Improving a nanobody against a bacterial thioredoxin family protein

The target is a bacterial protein of the thioredoxin family, or possibly one domain of it. The site combines helical surface with neighbouring loops, and the binder is a nanobody (VHH). All structures and binding effects described here are computed, and nothing has been measured.

Target sequence: MRKNGFTFLIFLLSILLFTSKGYAGELKWEHSAVSAFFKAMSEKKKIVLFVGRDECGQCRYMRTQVFESEKPAVKNLLKERFVLWFGDVDQDTDWRPVAHGLSEIPLPLICLIDPDSGNVYEDRTTGIQHGPEFYARLLKHASNEKKPGPSSSTGMSQAE

Starting nanobody: QVQLVESGGGLVQAGGSLRLSCAASGNIGDFYIVGWYRQTPGSQRELVATIALRRGSNAGNTNYVDSVKGRFTISGDNAKNTVYLQMSSLKPEDTAVYYCNLLDFDDERDRLSNYWGQGTQVTVSS

Predicted complex (target, then binder):
């Protein structure tokens, strides 16, 4: 009986299980400021900007233990109420205006952005956040109430 | 301080064309995103198209909502600080007030700033 043949079959089955599982809620990430803002404005959502790289241990923690956690509360809220924007520090520069004024940017940088706001610097962090704290942070931004836009840019009073 | 002024609206027959302009005054950073929106009475403002521009280049990444793809073209002229929306094959359902929005990624002022214009009326007659 060949041990290598049996071990190889188990290994192949493991690979197939990982590749064939239809996990609900794999998150979709925008890879540019343009696509992120376009989608957020179209869908009337706020943006979670995550700045990092693949070879960053804290970035992997955020992805696997917080965003894509088996406890789906964070993932479900992200899918329902936010547009997700990944800024790759090695390939992208269009996230840098959001990081402006930070003397150092320890990875990951995580920003909550309201695309309709004139001030987008109110909620920025560096380093990891554990699931419960990150969930509470998202809830503060997940209000259904939209800020009044300049939809009344006509400037008319009700006197009509 | 950035101010936006839309122009080029008016009355046009279905199938016709118009070119809207969004002229910006003031200091704009090295990277900015201009969006055109439209609004009918009693409805929320609807995004139409975006262009991302860098200082010194008129070429930029463009995006369109499905309802205007192939009919509308957004473009920029950095020398004039102006963005255009060329609208062709106009339909009565394109009737709205059109607004431009500018997101300024301004490194010098340490901010991402958001500006709106006053709007220009487009009316497409049946």
């Amino acid at each position: 009986m060949r041990k290598n043949g049996f071990t190889f079959l188990i290994f192949l089955l493991s690979i197939l299980l990982f590749t064939s599982k239809g996990y609900a809620g794999e998150l979709k990430w925008e890879h540019s400021a343009v696509s992120a803002f376009f989608k957020a404005m179209s869908e009337k959502k706020k943006i979670v900007l995550f700045v990092g790289r693949d070879e960053c241990g804290q970035c992997r923690y955020m992805r696997t233990q917080v965003f894509e956690s088996e406890k789906p509360a964070v993932k479900n809220l992200l899918k329902e109420r936010f547009v997700l924007w990944f800024g790759d520090v090695d390939q992208d520069t269009d996230w840098r205006p959001v990081a402006h004024g930070l003397s150092e940017i320890p990875l990951p940088l995580i920003c909550l952005i309201d695309p309709d706001s004139g001030n987008v610097y109110e909620d920025r962090t560096t380093g990891i956040q554990h699931g419960p704290e990150f969930y509470a942070r998202l809830l503060k931004h997940a209000s259904n109430e939209k800020k009044p836009g300049p939809s009344s840019s006509t400037g008319m009073s009700q006197a009509e | 301080q950035v101010q936006l002024v839309e122009s080029g609206g008016g009355l046009v027959q279905a199938g016709g064309s118009l070119r809207l302009s969004c002229a910006a005054s003031g200091n704009i950073g090295d990277f900015y995103i201009v969006g055109w929106y439209r609004q009918t009475p009693g409805s929320q403002r609807e995004l139409v198209a975006t262009i991302a521009l860098r200082r010194g280049s008129n070429a930029g990444n463009t995006n369109y909502v499905d309802s205007v793809k192939g009919r509308f073209t957004i473009s920029g002229d950095n020398a004039k600080n102006t963005v255009y929306l060329q609208m062709s094959s106009l339909k009565p359902e394109d009737t709205a007030v059109y607004y431009c929005n500018l997101l300024d990624f301004d490194d010098e002022r340490d901010r991402l700033s958001n500006y709106w214009g006053q709007g220009t009326q487009v009316t497409v007659s049946s």

Residues are numbered sequentially along each chain, without an antibody numbering scheme. At the start, the nanobody's framework, CDR1 and CDR2 meet the target helix bearing V34, F38 and M41, while CDR3 reaches across target F37, P97, H100 and V120. Every swap is made in the nanobody, on the running best, and is judged against it.

Round 1. F105I gives a predicted loss. In CDR3, F105 rests against target F37 and P97, and with isoleucine the model finds no reliable placement for the nanobody. A flat aromatic ring probably covers these two rings better than a shorter, branched side chain. F105 stays.

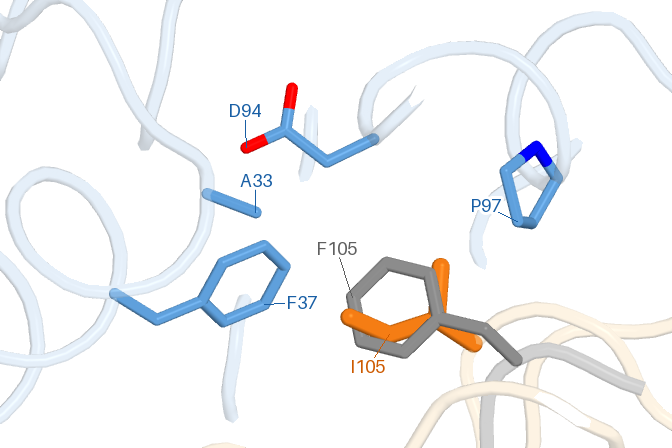
F105I laid onto the earlier design's pose, with the old side chain gray, the new one orange and target A33, F37, D94 and P97 blue. Throughout, dashed lines are the polar contacts of just the one model drawn; a bond that most other predictions lack is treated as absent in the text.

Round 2. With T50W/D110Y/N114L, predicted affinity decreases. Beforehand, T50 in CDR2 touches target F38, while in CDR3 D110 lies against target H100 and N114 hydrogen-bonds to the backbone of target P115 and D116. The variant has no dependable pose, and this round cannot tell which swap is responsible. The set is dropped.

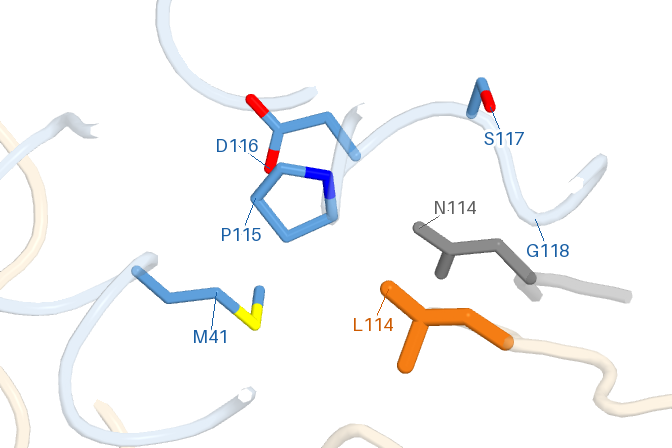
N114L beside target M41, P115, D116, S117 and G118.

Round 3. T50Y brings a predicted loss. The small threonine sits against target F38, and tyrosine leaves the binding mode uncertain. There may be too little room for a large ring here, which would also fit the tryptophan in round 2. Threonine is retained.

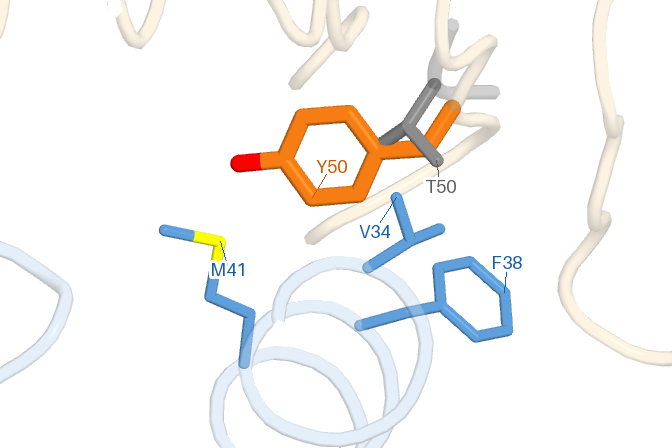
T50Y with target V34, F38 and M41.

Round 4. Predicted affinity decreases with L103M. This CDR3 leucine contacts target F37, and the methionine variant cannot be placed with confidence. Both side chains are hydrophobic, so shape may be what counts: compact, branched leucine could fit the ring better than a longer, more flexible chain. L103 remains.

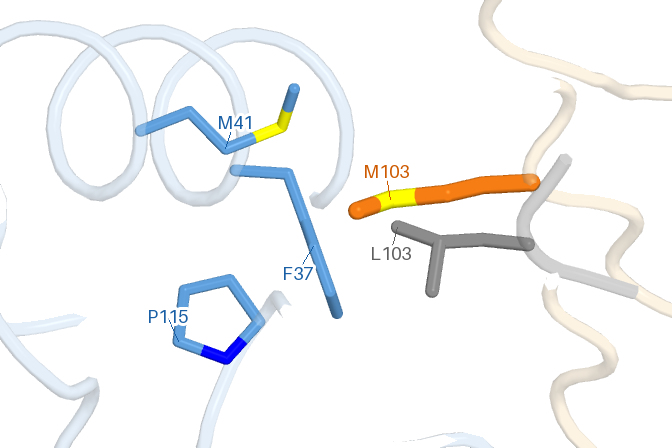
L103M near target F37, M41 and P115.

Round 5. D110Y yields a predicted gain. Aspartate lay against target H100. Tyrosine keeps that contact, adds packing against target R96, and hydrogen-bonds to H100 through its backbone, although framework Y99 loses touch with target S153. An aromatic face plausibly suits the flat histidine ring and the long arginine side chain. The loss in round 2 therefore probably came from the accompanying swaps. This variant becomes the running best.

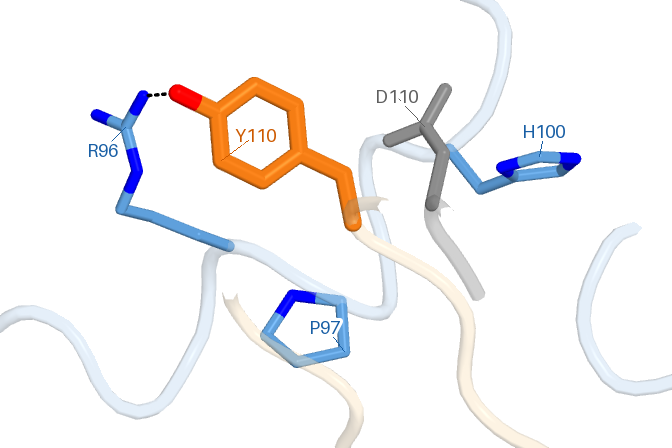
D110Y with target R96, P97 and H100, the old binder laid onto the new pose.

Round 6. For R54K/D107I/N114I, predicted affinity increases. Position 54 in CDR2 has no lasting target contact with either residue. In CDR3, D107 by now only grazes target T93, R96 and P97, whereas isoleucine settles against them. N114 gives up hydrogen bonds to the backbone of target P115 and S117, and I114 lies against target V120 instead. Nanobody Y110 also reaches target A99, while nanobody R109 loses a backbone hydrogen bond to target H100. Added nonpolar packing may outweigh the lost bonds, but no single swap can be credited. All three are carried forward.

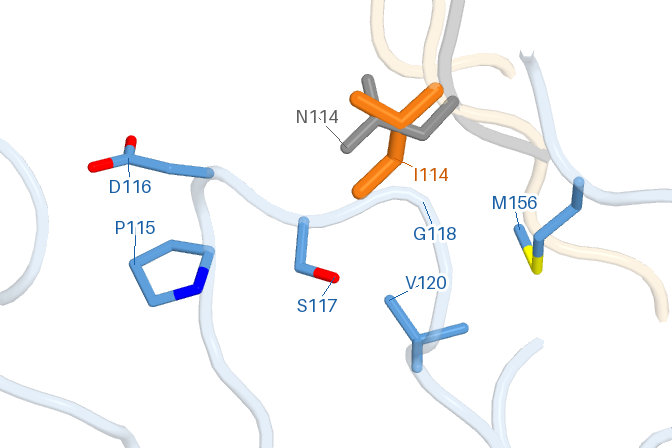
N114I among target P115, D116, S117, G118, V120 and M156.

Round 7. I28L produces a predicted gain. Neither side chain at this CDR1 position holds a contact with the target. The pose shifts, however, and nearby nanobody F31 comes to rest on target A33 and D94. The effect seems indirect, perhaps because moving the side chain's branch point lets the loop present F31 differently. L28 joins the running best.

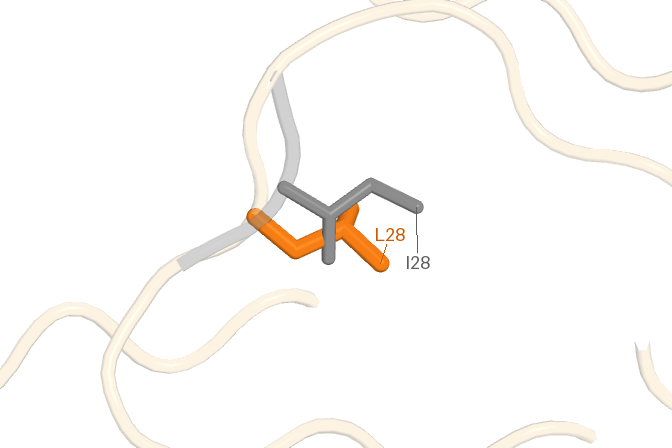
I28L, with no target residue close enough to be drawn.

Round 8. L112N causes a large predicted loss. In CDR3, the leucine lies against target P97 and V120, and its backbone hydrogen-bonds to target P97 and Y121. With asparagine, no convincing pose emerges. Asparagine is similar in size but polar, so it probably suits this nonpolar patch poorly and may unsettle the backbone bonds too. Leucine is kept.

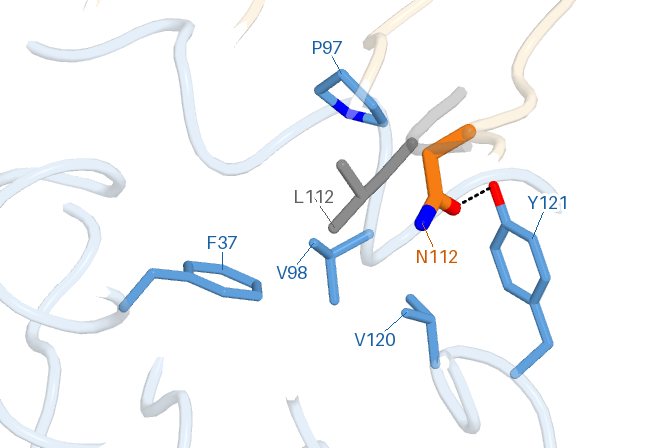
L112N with target F37, P97, V98, V120 and Y121.

Round 9. Predicted affinity decreases with N101D. At the base of CDR3, asparagine only brushes target M41 and P115, and aspartate brushes M41 alone. The pose moves, and nanobody F31, I107 and I114 lose their contacts with target A33, D94 and V120, respectively. A negative charge may be costly beside these nonpolar residues, with consequences across the interface. The swap is discarded.

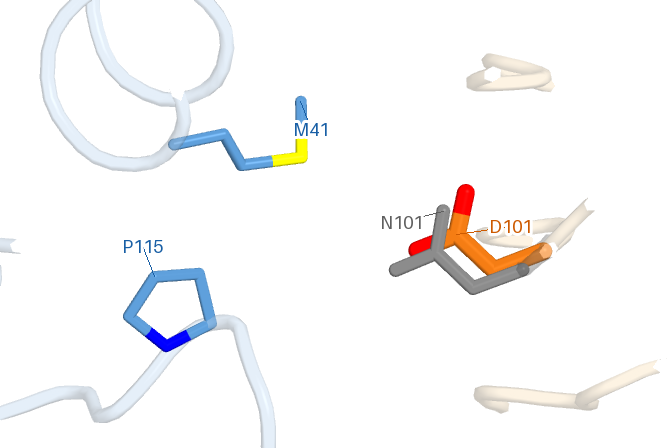
N101D near target M41 and P115.

Round 10. Y110W gives a predicted gain. Tyrosine hydrogen-bonded to target R96 and lay against R96 and A99. Tryptophan keeps that packing and extends it to target W95 and I105. It loses the bond to R96 and the backbone-to-backbone bond with target H100, though its backbone still bonds to H100. As the pose shifts, nanobody I33 gains target F38 and M41, nanobody A52 gains F38, and nanobody I107 lets go of R96. The progression from aspartate to tyrosine to tryptophan suggests that this spot rewards a broad aromatic surface. W110 is carried forward.

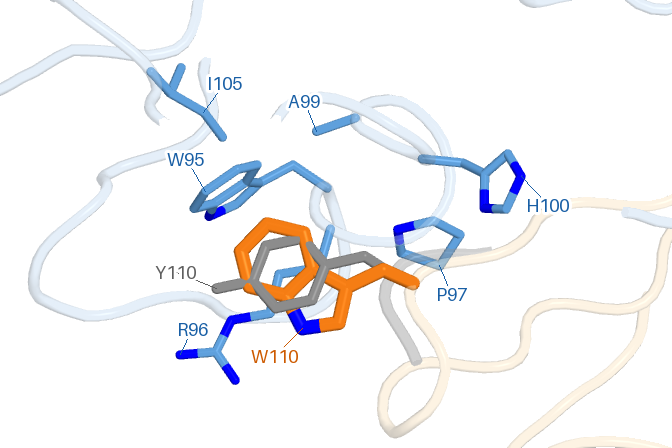
Y110W with target W95, R96, P97, A99, H100 and I105.

Round 11. S113A leaves predicted affinity essentially unchanged. Neither serine nor alanine at this CDR3 position keeps hold of the target, so the hydroxyl appears to matter little, even between two interface residues. The running best keeps serine.

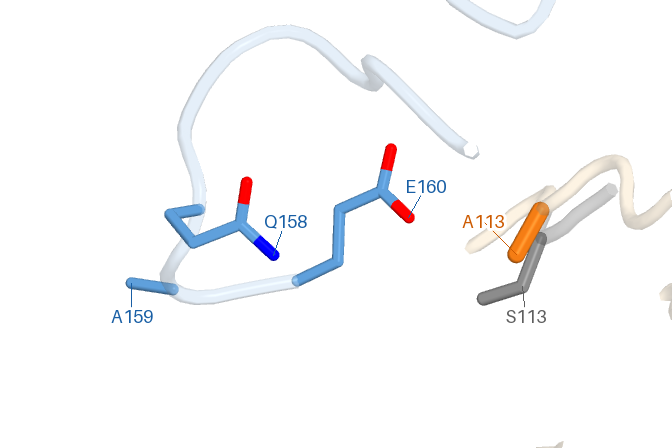
S113A with target Q158, A159 and E160.

Round 12. I33F/F105V/Y115L results in a large predicted loss. Beforehand, I33 in CDR1 nestles against target V34, F37, F38 and M41. In CDR3, F105 covers target A33, F37 and P97, and Y115 makes no persistent contact. The variant has no trustworthy pose. Removing the ring at 105 is a plausible cause, as in round 1, and phenylalanine might crowd position 33, but the effects cannot be separated. None of the swaps is kept.

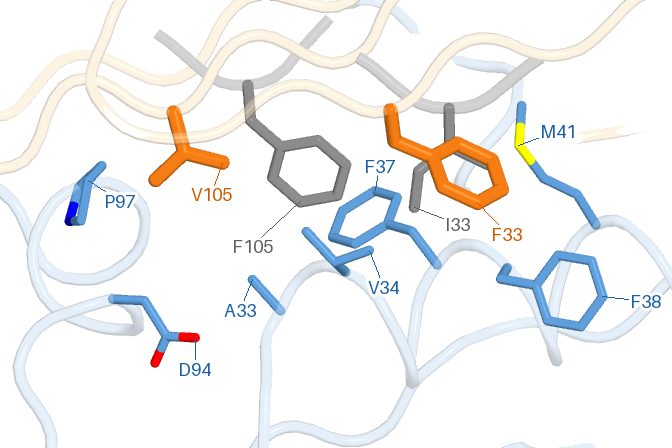
I33F and F105V with target A33, V34, F37, F38, M41, D94 and P97.

Round 13. With D106Y, predicted affinity decreases. Aspartate and tyrosine alike only skim target P97 from CDR3. Nanobody L112 picks up target F37, while nanobody I107 loses P97. The ring finds no substantial packing of its own, and these small changes do not clearly explain the loss. D106 stays.

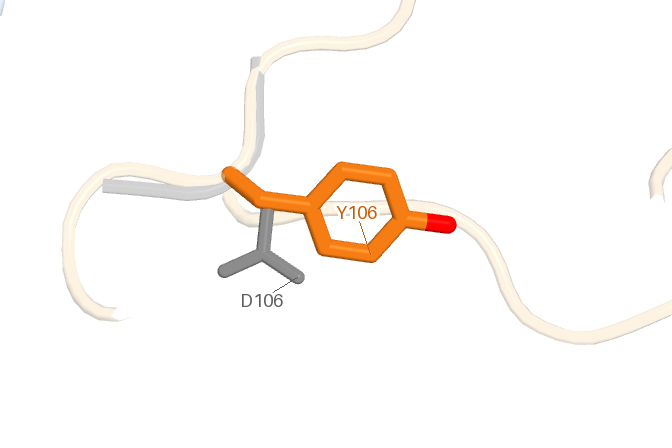
D106Y, with no target residue near enough to be shown.

Round 14. Y115F makes little difference to predicted affinity. Neither ring at this end of CDR3 has a stable target contact. Framework N63 loses its hydrogen bond to target S42, apparently at little cost. The running best is unchanged.

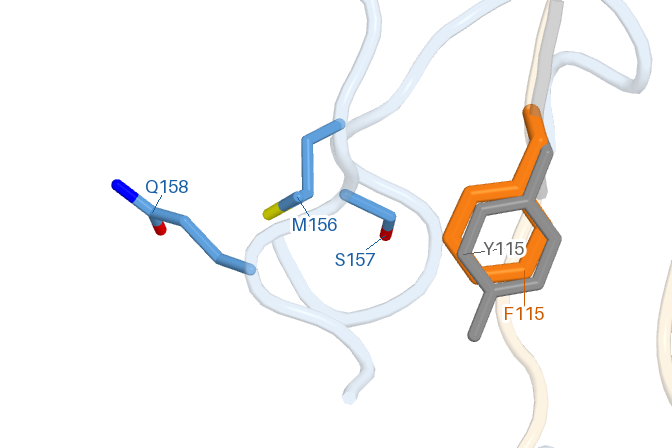
Y115F with target M156, S157 and Q158.

Round 15. Predicted affinity holds about level with D106W. Like aspartate, tryptophan hardly reaches target P97. Nanobody E108 gains a salt bridge with target R96, while nanobody F105 loses target A33 and I107 loses P97, changes that may offset one another. Since tryptophan is tolerated, bulk alone is unlikely to explain round 13. The swap is not adopted.

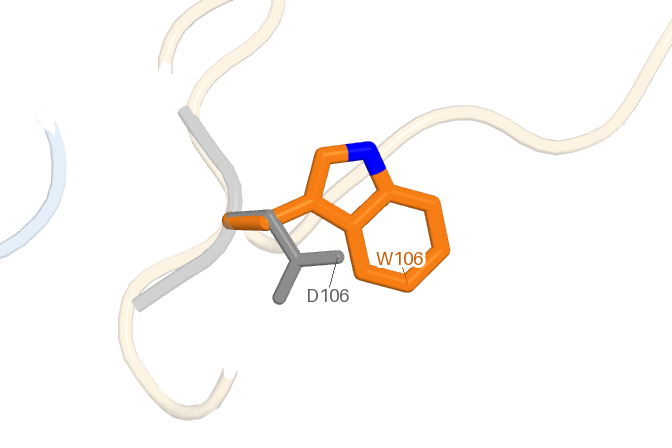
D106W, with no target residue lying close enough to be drawn.

The best design overall comes from round 10 and differs from the start by I28L/R54K/D107I/D110W/N114I. It shows a large predicted gain over the starting nanobody, and its interface is modelled with confidence.

Final nanobody: QVQLVESGGGLVQAGGSLRLSCAASGNLGDFYIVGWYRQTPGSQRELVATIALKRGSNAGNTNYVDSVKGRFTISGDNAKNTVYLQMSSLKPEDTAVYYCNLLDFDIERWRLSIYWGQGTQVTVSS

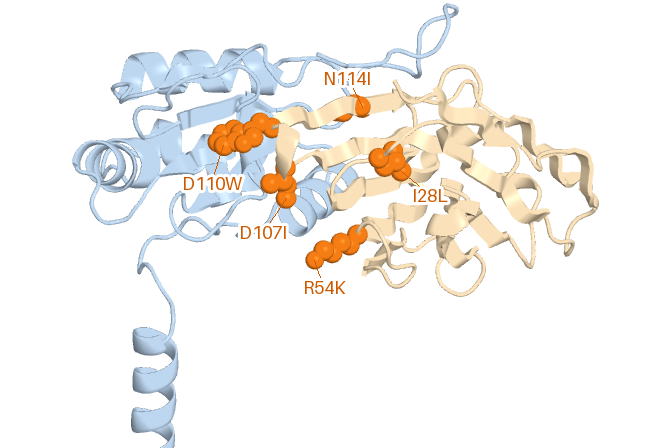
The final complex, with the target pale blue, the nanobody pale orange and the side chains that differ from the start as orange spheres.

The predictions favor a binder that covers this target with closely fitted nonpolar side chains. On the helix carrying target F37 and F38, they favor keeping leucine at nanobody position 103, an aromatic ring at 105 and a small residue at 50. Nanobody F31 and I33 complete that surface, with L28 apparently helping indirectly.

Further along CDR3, the predictions favor a large aromatic at 110, with tryptophan the best of those tried, against target W95, R96 and A99. They also favor leucine at 112, against target P97 and V120, with the backbone at 110 and 112 hydrogen-bonded to the target. Isoleucines at 107 and 114 add packing, though they were only tested as part of a set.

The changes to avoid, by the same predictions, are a bulky ring at nanobody position 50, a negative charge at 101, methionine at 103, a smaller aliphatic residue at 105, tyrosine at 106 and a polar side chain at 112. The conservative swaps at 113 and 115, which make no lasting contact, offer no predicted benefit.